Variants of a minibinder against single-stranded DNA-binding protein

The starting design was a helical minibinder of 91 residues that had no well-defined position on its target, single-stranded DNA-binding protein. All structures and outcomes described here were computed predictions, and none was checked by experiment.

Target sequence: MNALKNKVQLIGNLGQDPEIVNMDNGNKLAKFSIATTETYKNAQGERVDDTQWHNVVAWGKTAEIVENYLTKGKQVAVEGKLTHRSYETKEGEKRYITEVRCNELLMLGK

Starting design: GLSPREVVREARRRAAEAFGRSQQRLARRAGDAPLDEEAAAEMFLDSVSEETIERLLDAGVDAFEEYVGPAATDTIEVFREFFEEYERARR

In silico complex, binder last:
């Protein structure tokens, strides 16, 4: 109903070229990560970078745009929702992954 | 009226325009320089073929919503109008 229930907005740079998966039904999945970097001064007055990595997934139209236009280093704005899923390893251990499901994507700068 | 292929072409054009407007709004919210709305629409056209639009018109509104994402309400509404026209044109 309301975007405020689950809304994520990120601006960052791609760490690698996107991974593209073409599904049998003609749908497309794009997977990529973006780095967000915050620069601040520590207690000693030194400039410090804090970089966080975010997994992003895009489907359909957005995935096709990602395939055509996004490469390593590109700066993007992503709007989407936070999703959590789990899977089991071959050893039977449960693993958790957090991804932003991308609803809108804007390429920034050059 | 429009032929089925003409409906596909017009639906694609209108969806590209809706995408362009959405990109401009996002650019404003991001504090970026003004985005050329037409250039953004061309990105859509470069990425989404008439064949893709035809496939989605054949599959229906639910398939289109899944393709563009449920948050793309303006684009979904455009598609709904053309879906009805496409169904009529196929008869």
């Amino acid at each position: 109903m309301n975007a405020l229930k689950n809304k994520v907005q990120l601006i960052g740079n791609l760490g690698q070229d996107p991974e593209i998966v073409n599904m049998d039904n003609g749908n497309k999945l794009a997977k990529f990560s973006i780095a967000t970097t915050e620069t601040y001064k520590n207690a000693q007055g030194e400039r410090v970078d804090d970089t966080q990595w975010h997994n992003v997934v895009a489907w359909g139209k957005t995935a096709e745009i990602v395939e055509n236009y996004l490469t390593k280093g590109k700066q993007v704005a992503v709007e989407g929702k936070l999703t959590h899923r789990s899977y089991e390893t071959k050893e039977g251990e449960k693993r958790y992954i957090t991804e932003v499901r991308c609803n809108e994507l804007l390429m920034l700068g050059k | 009226g429009l032929s089925p292929r003409e409906v596909v072409r017009e639906a694609r054009r209108r969806a590209a325009e809706a995408f362009g407007r959405s990109q401009q709004r996002l650019a404003r919210r991001a504090g970026d320089a003004p985005l050329d709305e037409e250039a953004a629409a061309e990105m859509f056209l470069d990425s989404v073929s008439e064949e893709t639009i035809e496939r989605l018109l054949d599959a229906g509104v639910d398939a289109f919503e899944e393709y563009v994402g449920p948050a793309a309400t303006d684009t979904i509404e455009v598609f709904r109008e053309f879906f009805e026209e496409y169904e009529r044109a196929r008869r």

Each variant was built on the working design, meaning the best one so far, and compared with it. The first carried Q23→E + R29→K in helix 1, where neither original residue had an assignable partner. This variant was predicted to bind less avidly than the start and was dropped. It too lacked a settled position, so no contact explained the difference.

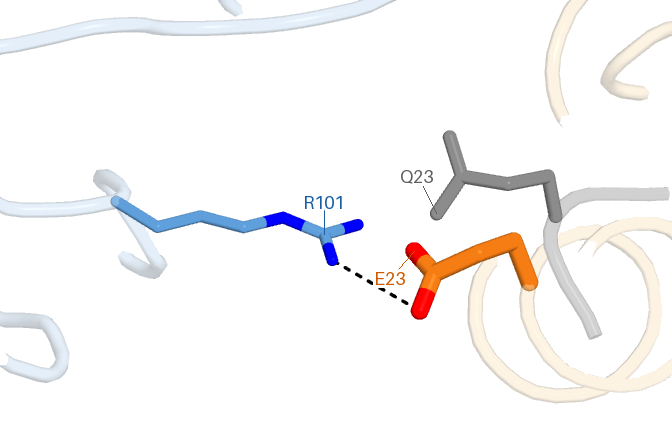
Q23→E near target R101, with the old binder laid onto the new pose, the old side chain gray, the new one orange and the target residue blue. In every panel, a dashed line is a polar contact in that particular model; the text counts only contacts that most of the models share.

F19→Y added a hydroxyl to a helix 1 ring whose contacts were likewise undefined. It gave a greatly improved predicted affinity and was kept. The binder now had a definite seat, with Y19 against K61 and I65 on a target helix. The hydroxyl had no identified hydrogen bond to the target, so it may simply have tipped a marginal design into one arrangement.

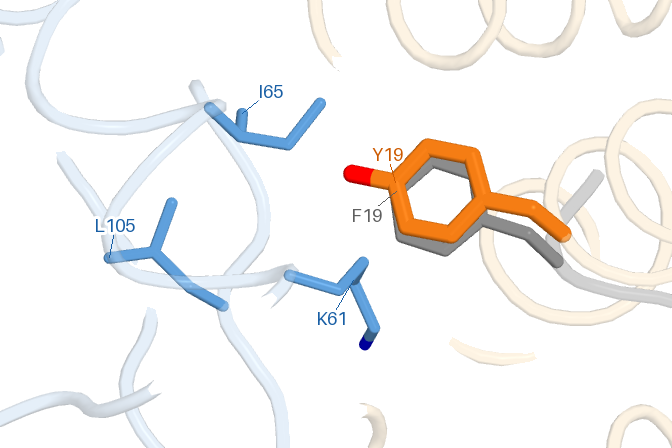
F19→Y with target K61, I65 and L105.

D32→L replaced a loop aspartate that lay against target L108. With this mutation, modelled binding improved, and it joined the working design. L32 kept the same partner, although binder A27 eased away from target L106. A leucine was presumably a better neighbour for L108 than a carboxylate, which is costly to shield from water.

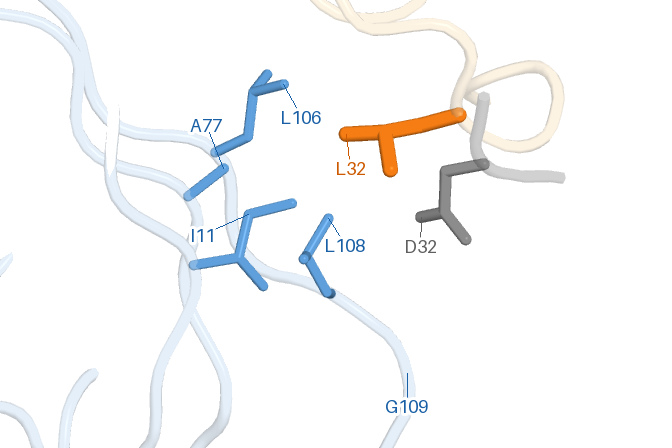
D32→L with target I11, A77, L106, L108 and G109.

Y67→Q + V68→Y changed adjacent residues in helix 4. Y67 had rested on target G60, K61 and E64, with a hydrogen bond to E64 and a backbone-to-backbone one to K61, while V68 also touched K61. The pair sharply weakened predicted binding, and the binder could no longer be placed reliably. Losing the ring at 67 or adding bulk at 68 could each have been responsible.

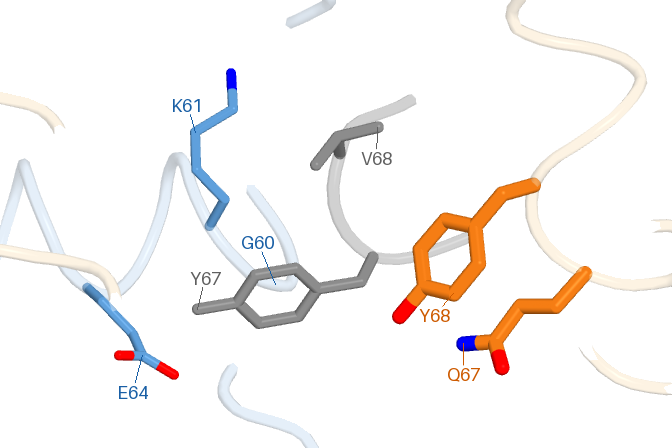
Y67→Q + V68→Y laid onto the earlier pose, beside target G60, K61 and E64.

Q23→W altered a helix 1 glutamine that hydrogen-bonded to the backbone of target L105 and leaned on L106. The model said it weakened the interface severely. No dependable pose remained, probably because the bulky indole could not reproduce the amide's bond to the target strand.

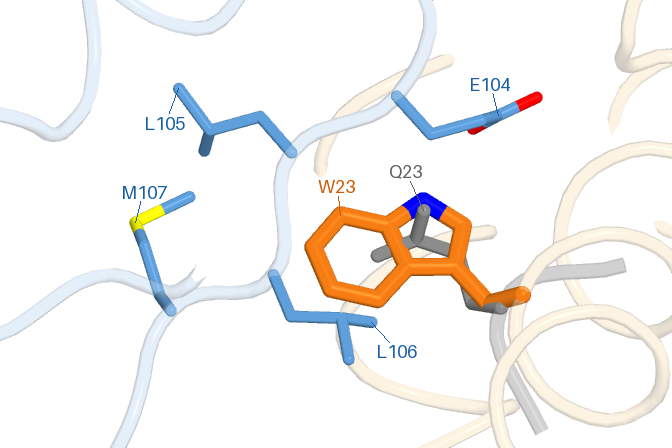
Q23→W laid onto the earlier pose, beside target E104, L105, L106 and M107.

Q23→L put a nonpolar residue of similar size in place of that same partner of target L105 and L106. The binder bearing it was expected to engage the target far less tightly than the working design. Its placement was again uncertain, suggesting that the missing hydrogen bond mattered more than size.

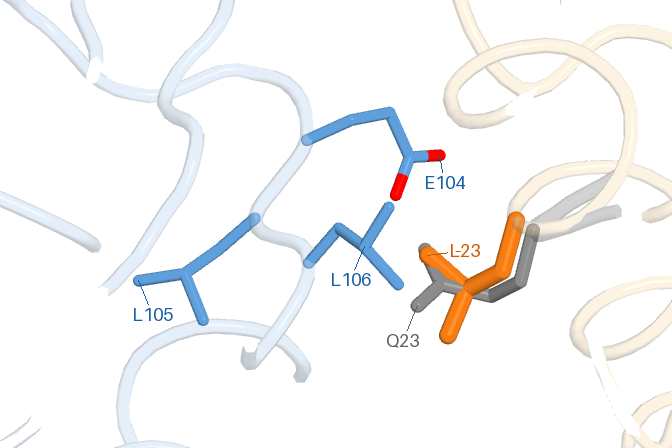
Q23→L with target E104, L105 and L106.

M43→L + S47→E fell in helix 2. M43 had contacted target Y69 and M107, and S47 had sat against target E64 and I65 while hydrogen-bonding to N68. The variant was predicted to bind much less avidly, and it found no clear seat. Glutamate might have been repelled by E64, but this design could not separate the two mutations.

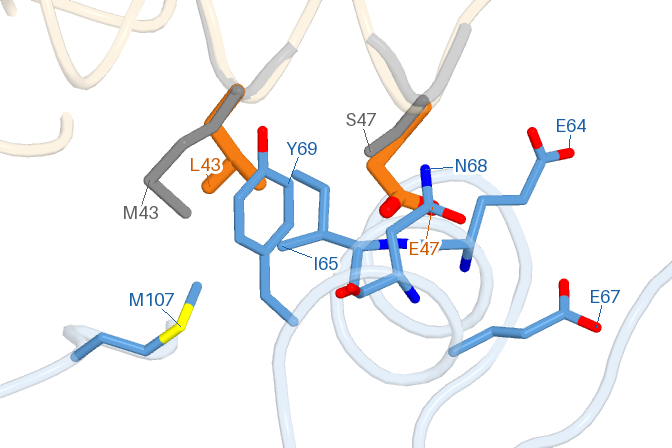
M43→L + S47→E laid onto the earlier pose, beside target E64, I65, N68, Y69 and M107.

M43→L then came alone, replacing the methionine against target Y69 and M107. The computed affinity was badly compromised. Leucine still touched both residues, so the contacts did not explain the loss. Perhaps the flexible, unbranched methionine fitted them more closely.

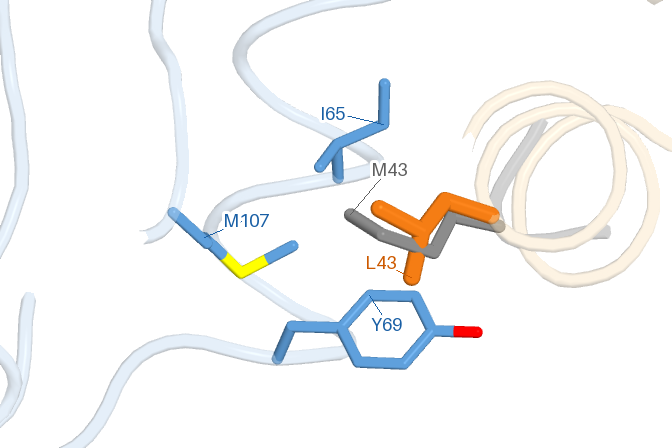
M43→L with target I65, Y69 and M107.

A27→F enlarged a helix 1 alanine that only grazed target L106. With it, predicted binding weakened greatly. The ring reached target A77, E104, L105 and L106, but binder Q23 lost its packing against L106 and binder L32 came off L108. The added bulk seemed to prop the neighbouring interface apart.

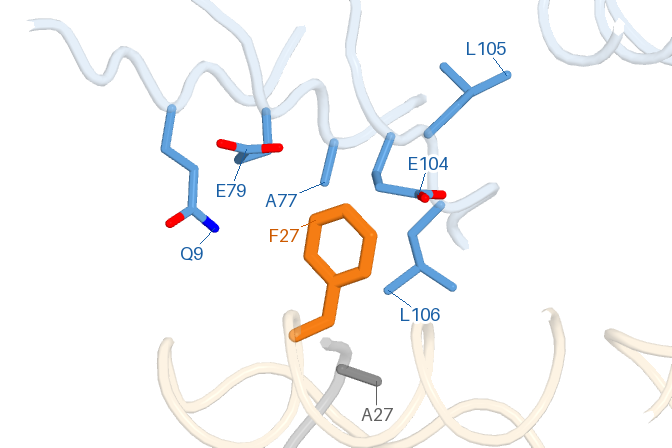
A27→F with target Q9, A77, E79, E104, L105 and L106.

S47→F exchanged the serine beside target E64, I65 and N68 for an aromatic residue. It substantially weakened modelled binding and left the pose unresolved. Phenylalanine could not offer N68 a side-chain hydrogen bond and was probably too large for the site.

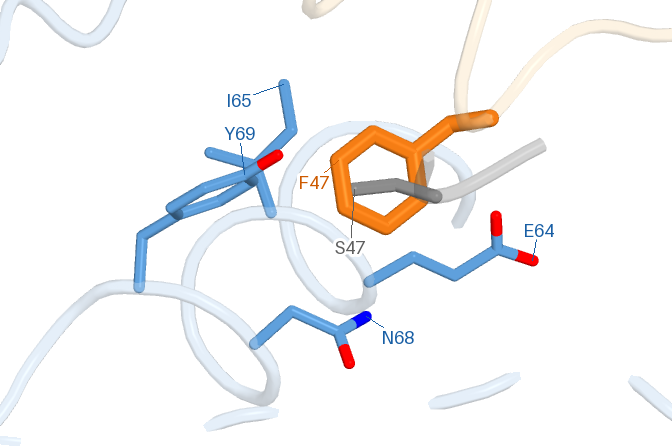
S47→F with target E64, I65, N68 and Y69.

A30→L + T75→E changed residues in helices 1 and 5, neither in steady contact with the target. The model said the pair strengthened the interface greatly, and both were carried forward. L30 lay against target Q9, E75 formed a salt bridge with target K61, and binder A71 now met target E104. Added packing and charge pairing were both plausible contributors, though neither mutation was tested alone.

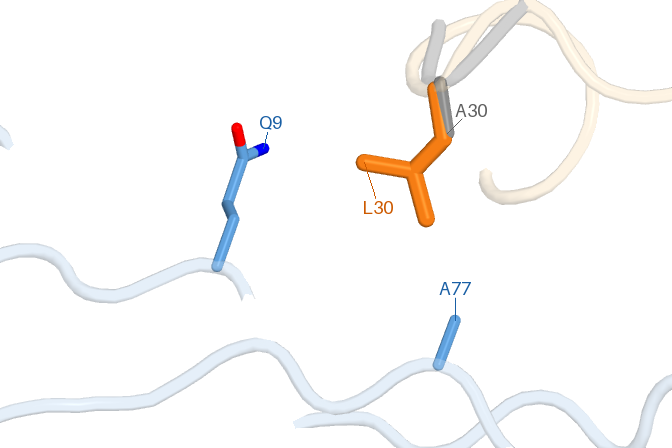
A30→L with target Q9 and A77.

Y19→F took the hydroxyl back off the ring lying on target K61 and I65. This binder was predicted to engage the target about as tightly as the working design, which retained tyrosine. Phenylalanine made the same contacts. In this background the ring apparently sufficed, perhaps because the mutations added in the meantime helped hold the pose.

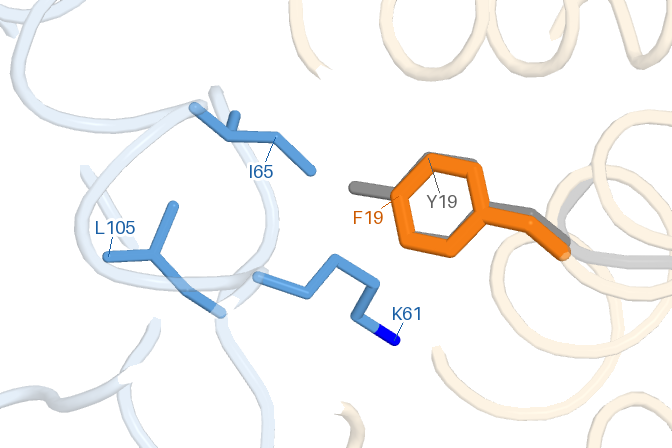
Y19→F with target K61, I65 and L105.

S47→K placed a long, positive side chain where serine had met target E64, I65 and N68. The variant was expected to bind far less avidly, and no trustworthy pose emerged. Lysine could in principle have paired with E64, so lack of room or loss of the serine's hydrogen bond seemed to outweigh charge.

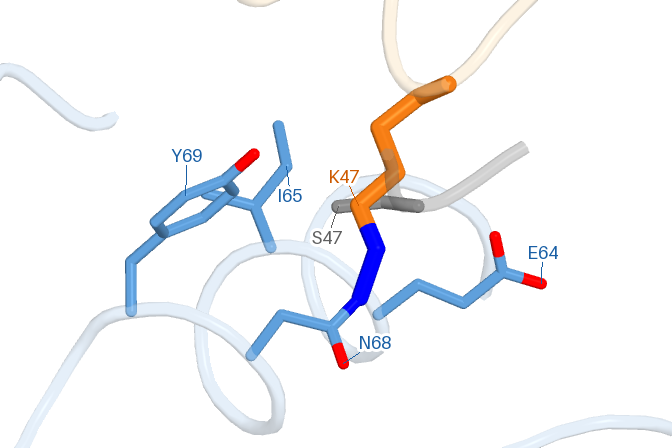
S47→K with target E64, I65, N68 and Y69.

V48→Y changed a loop valine that just brushed target K61. Introduced into the binder, it gave a much lower computed affinity. With the binder's position uncertain, there were no new contacts to interpret, though the ring may have crowded the residues around K61.

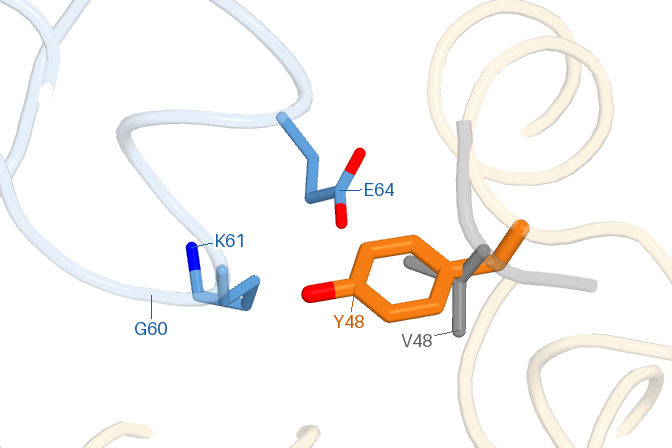
V48→Y with target G60, K61 and E64.

E38→D + S47→E combined two helix 2 mutations. E38 had no lasting target contact, whereas S47 still met target E64, I65 and N68. With this pair, modelled binding fell steeply. D38 stayed clear of the target, and E47 touched and hydrogen-bonded to N68 but brought its negative charge near E64. Binder D46 lost its backbone hydrogen bond to target N68 and its packing on Y69, and binder E75 lost its salt bridge. Crowding and repulsion at 47 were the likelier cause, although D38 could not be excluded.

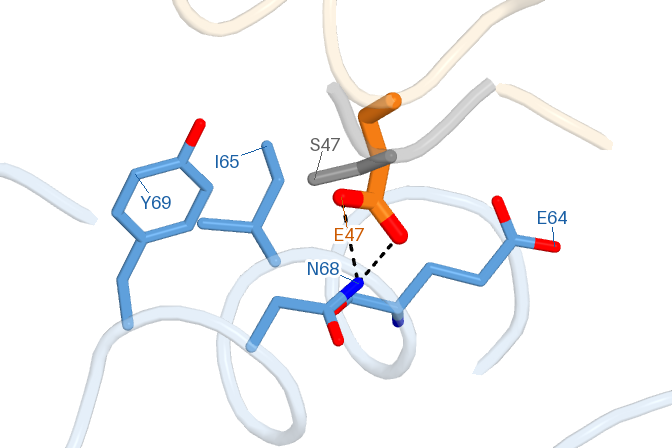
S47→E with target E64, I65, N68 and Y69.

L26→P replaced a helix 1 leucine resting on target E104 and L106. It weakened predicted binding. Proline kept only L106, and binder R29 lost its salt bridges to target E79 and E104, along with an unfavourable approach to K7. Binder Q23 and A33 gained hydrogen bonds to the target backbone at M107 and G109 respectively, and binder L32 reached target I11. Proline probably distorted the helix, trading useful contacts for lesser ones.

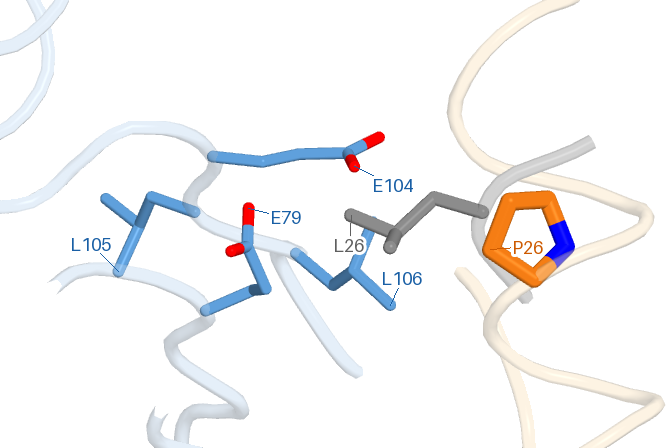
L26→P with target E79, E104, L105 and L106.

V48→N + Y67→S put small polar residues in place of the valine skimming target K61 and the tyrosine covering target G60, K61 and E64. The model said this weakened the interface greatly, leaving no definite pose. Loss of the tyrosine's broad contact was a reasonable suspect, but position 67 was never changed alone.

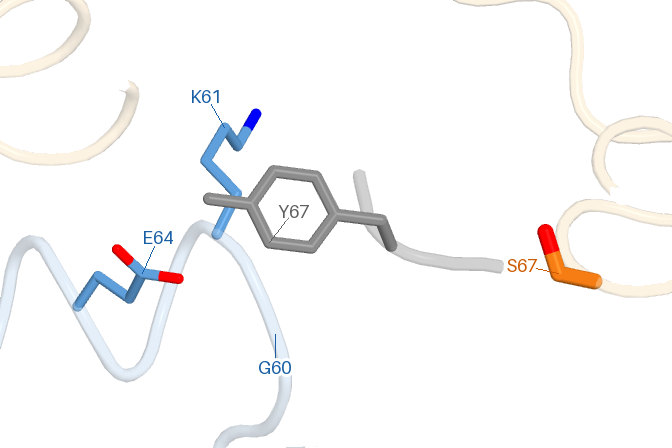
Y67→S laid onto the earlier pose, beside target G60, K61 and E64.

The best design overall carried F19→Y + A30→L + D32→L + T75→E. It ranked far above the start and had a confidently predicted interface.

Final design: GLSPREVVREARRRAAEAYGRSQQRLARRLGLAPLDEEAAAEMFLDSVSEETIERLLDAGVDAFEEYVGPAATDEIEVFREFFEEYERARR

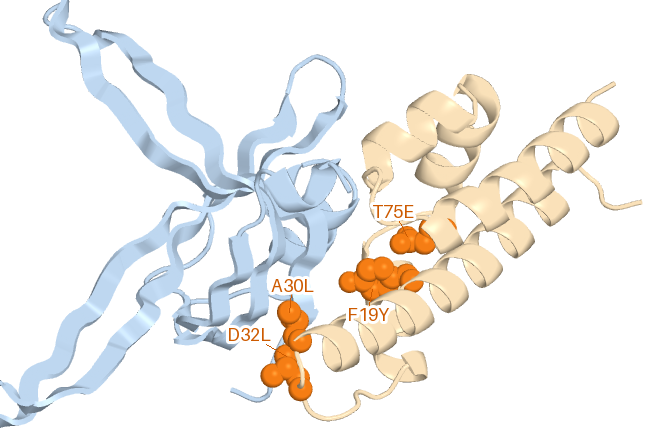
The final complex, with the target pale blue, the binder pale orange and the side chains that differ from the start as orange spheres.

Taken together, the predictions favoured a binder covering two patches. On the target helix, K61 was surrounded by binder Y19, F44, Y67 and V68 and paired with E75, while binder M43, D46 and S47 held the end bearing N68 and Y69. The preferred side chains were an aromatic ring at 19, methionine at 43, a small hydrogen-bonding serine at 47 and probably tyrosine at 67. On the target strands, the models favoured glutamine at binder position 23 to bond to the backbone and leucine at 26 against L106, with binder R29 bridging E79 and E104. Leucine at 32 helped, as did leucine at 30 together with glutamate at 75.

The predictions disfavoured nonpolar replacements at 23, proline at 26, leucine at 43, large rings at 27 or 48, and bigger side chains at 47 whatever their charge.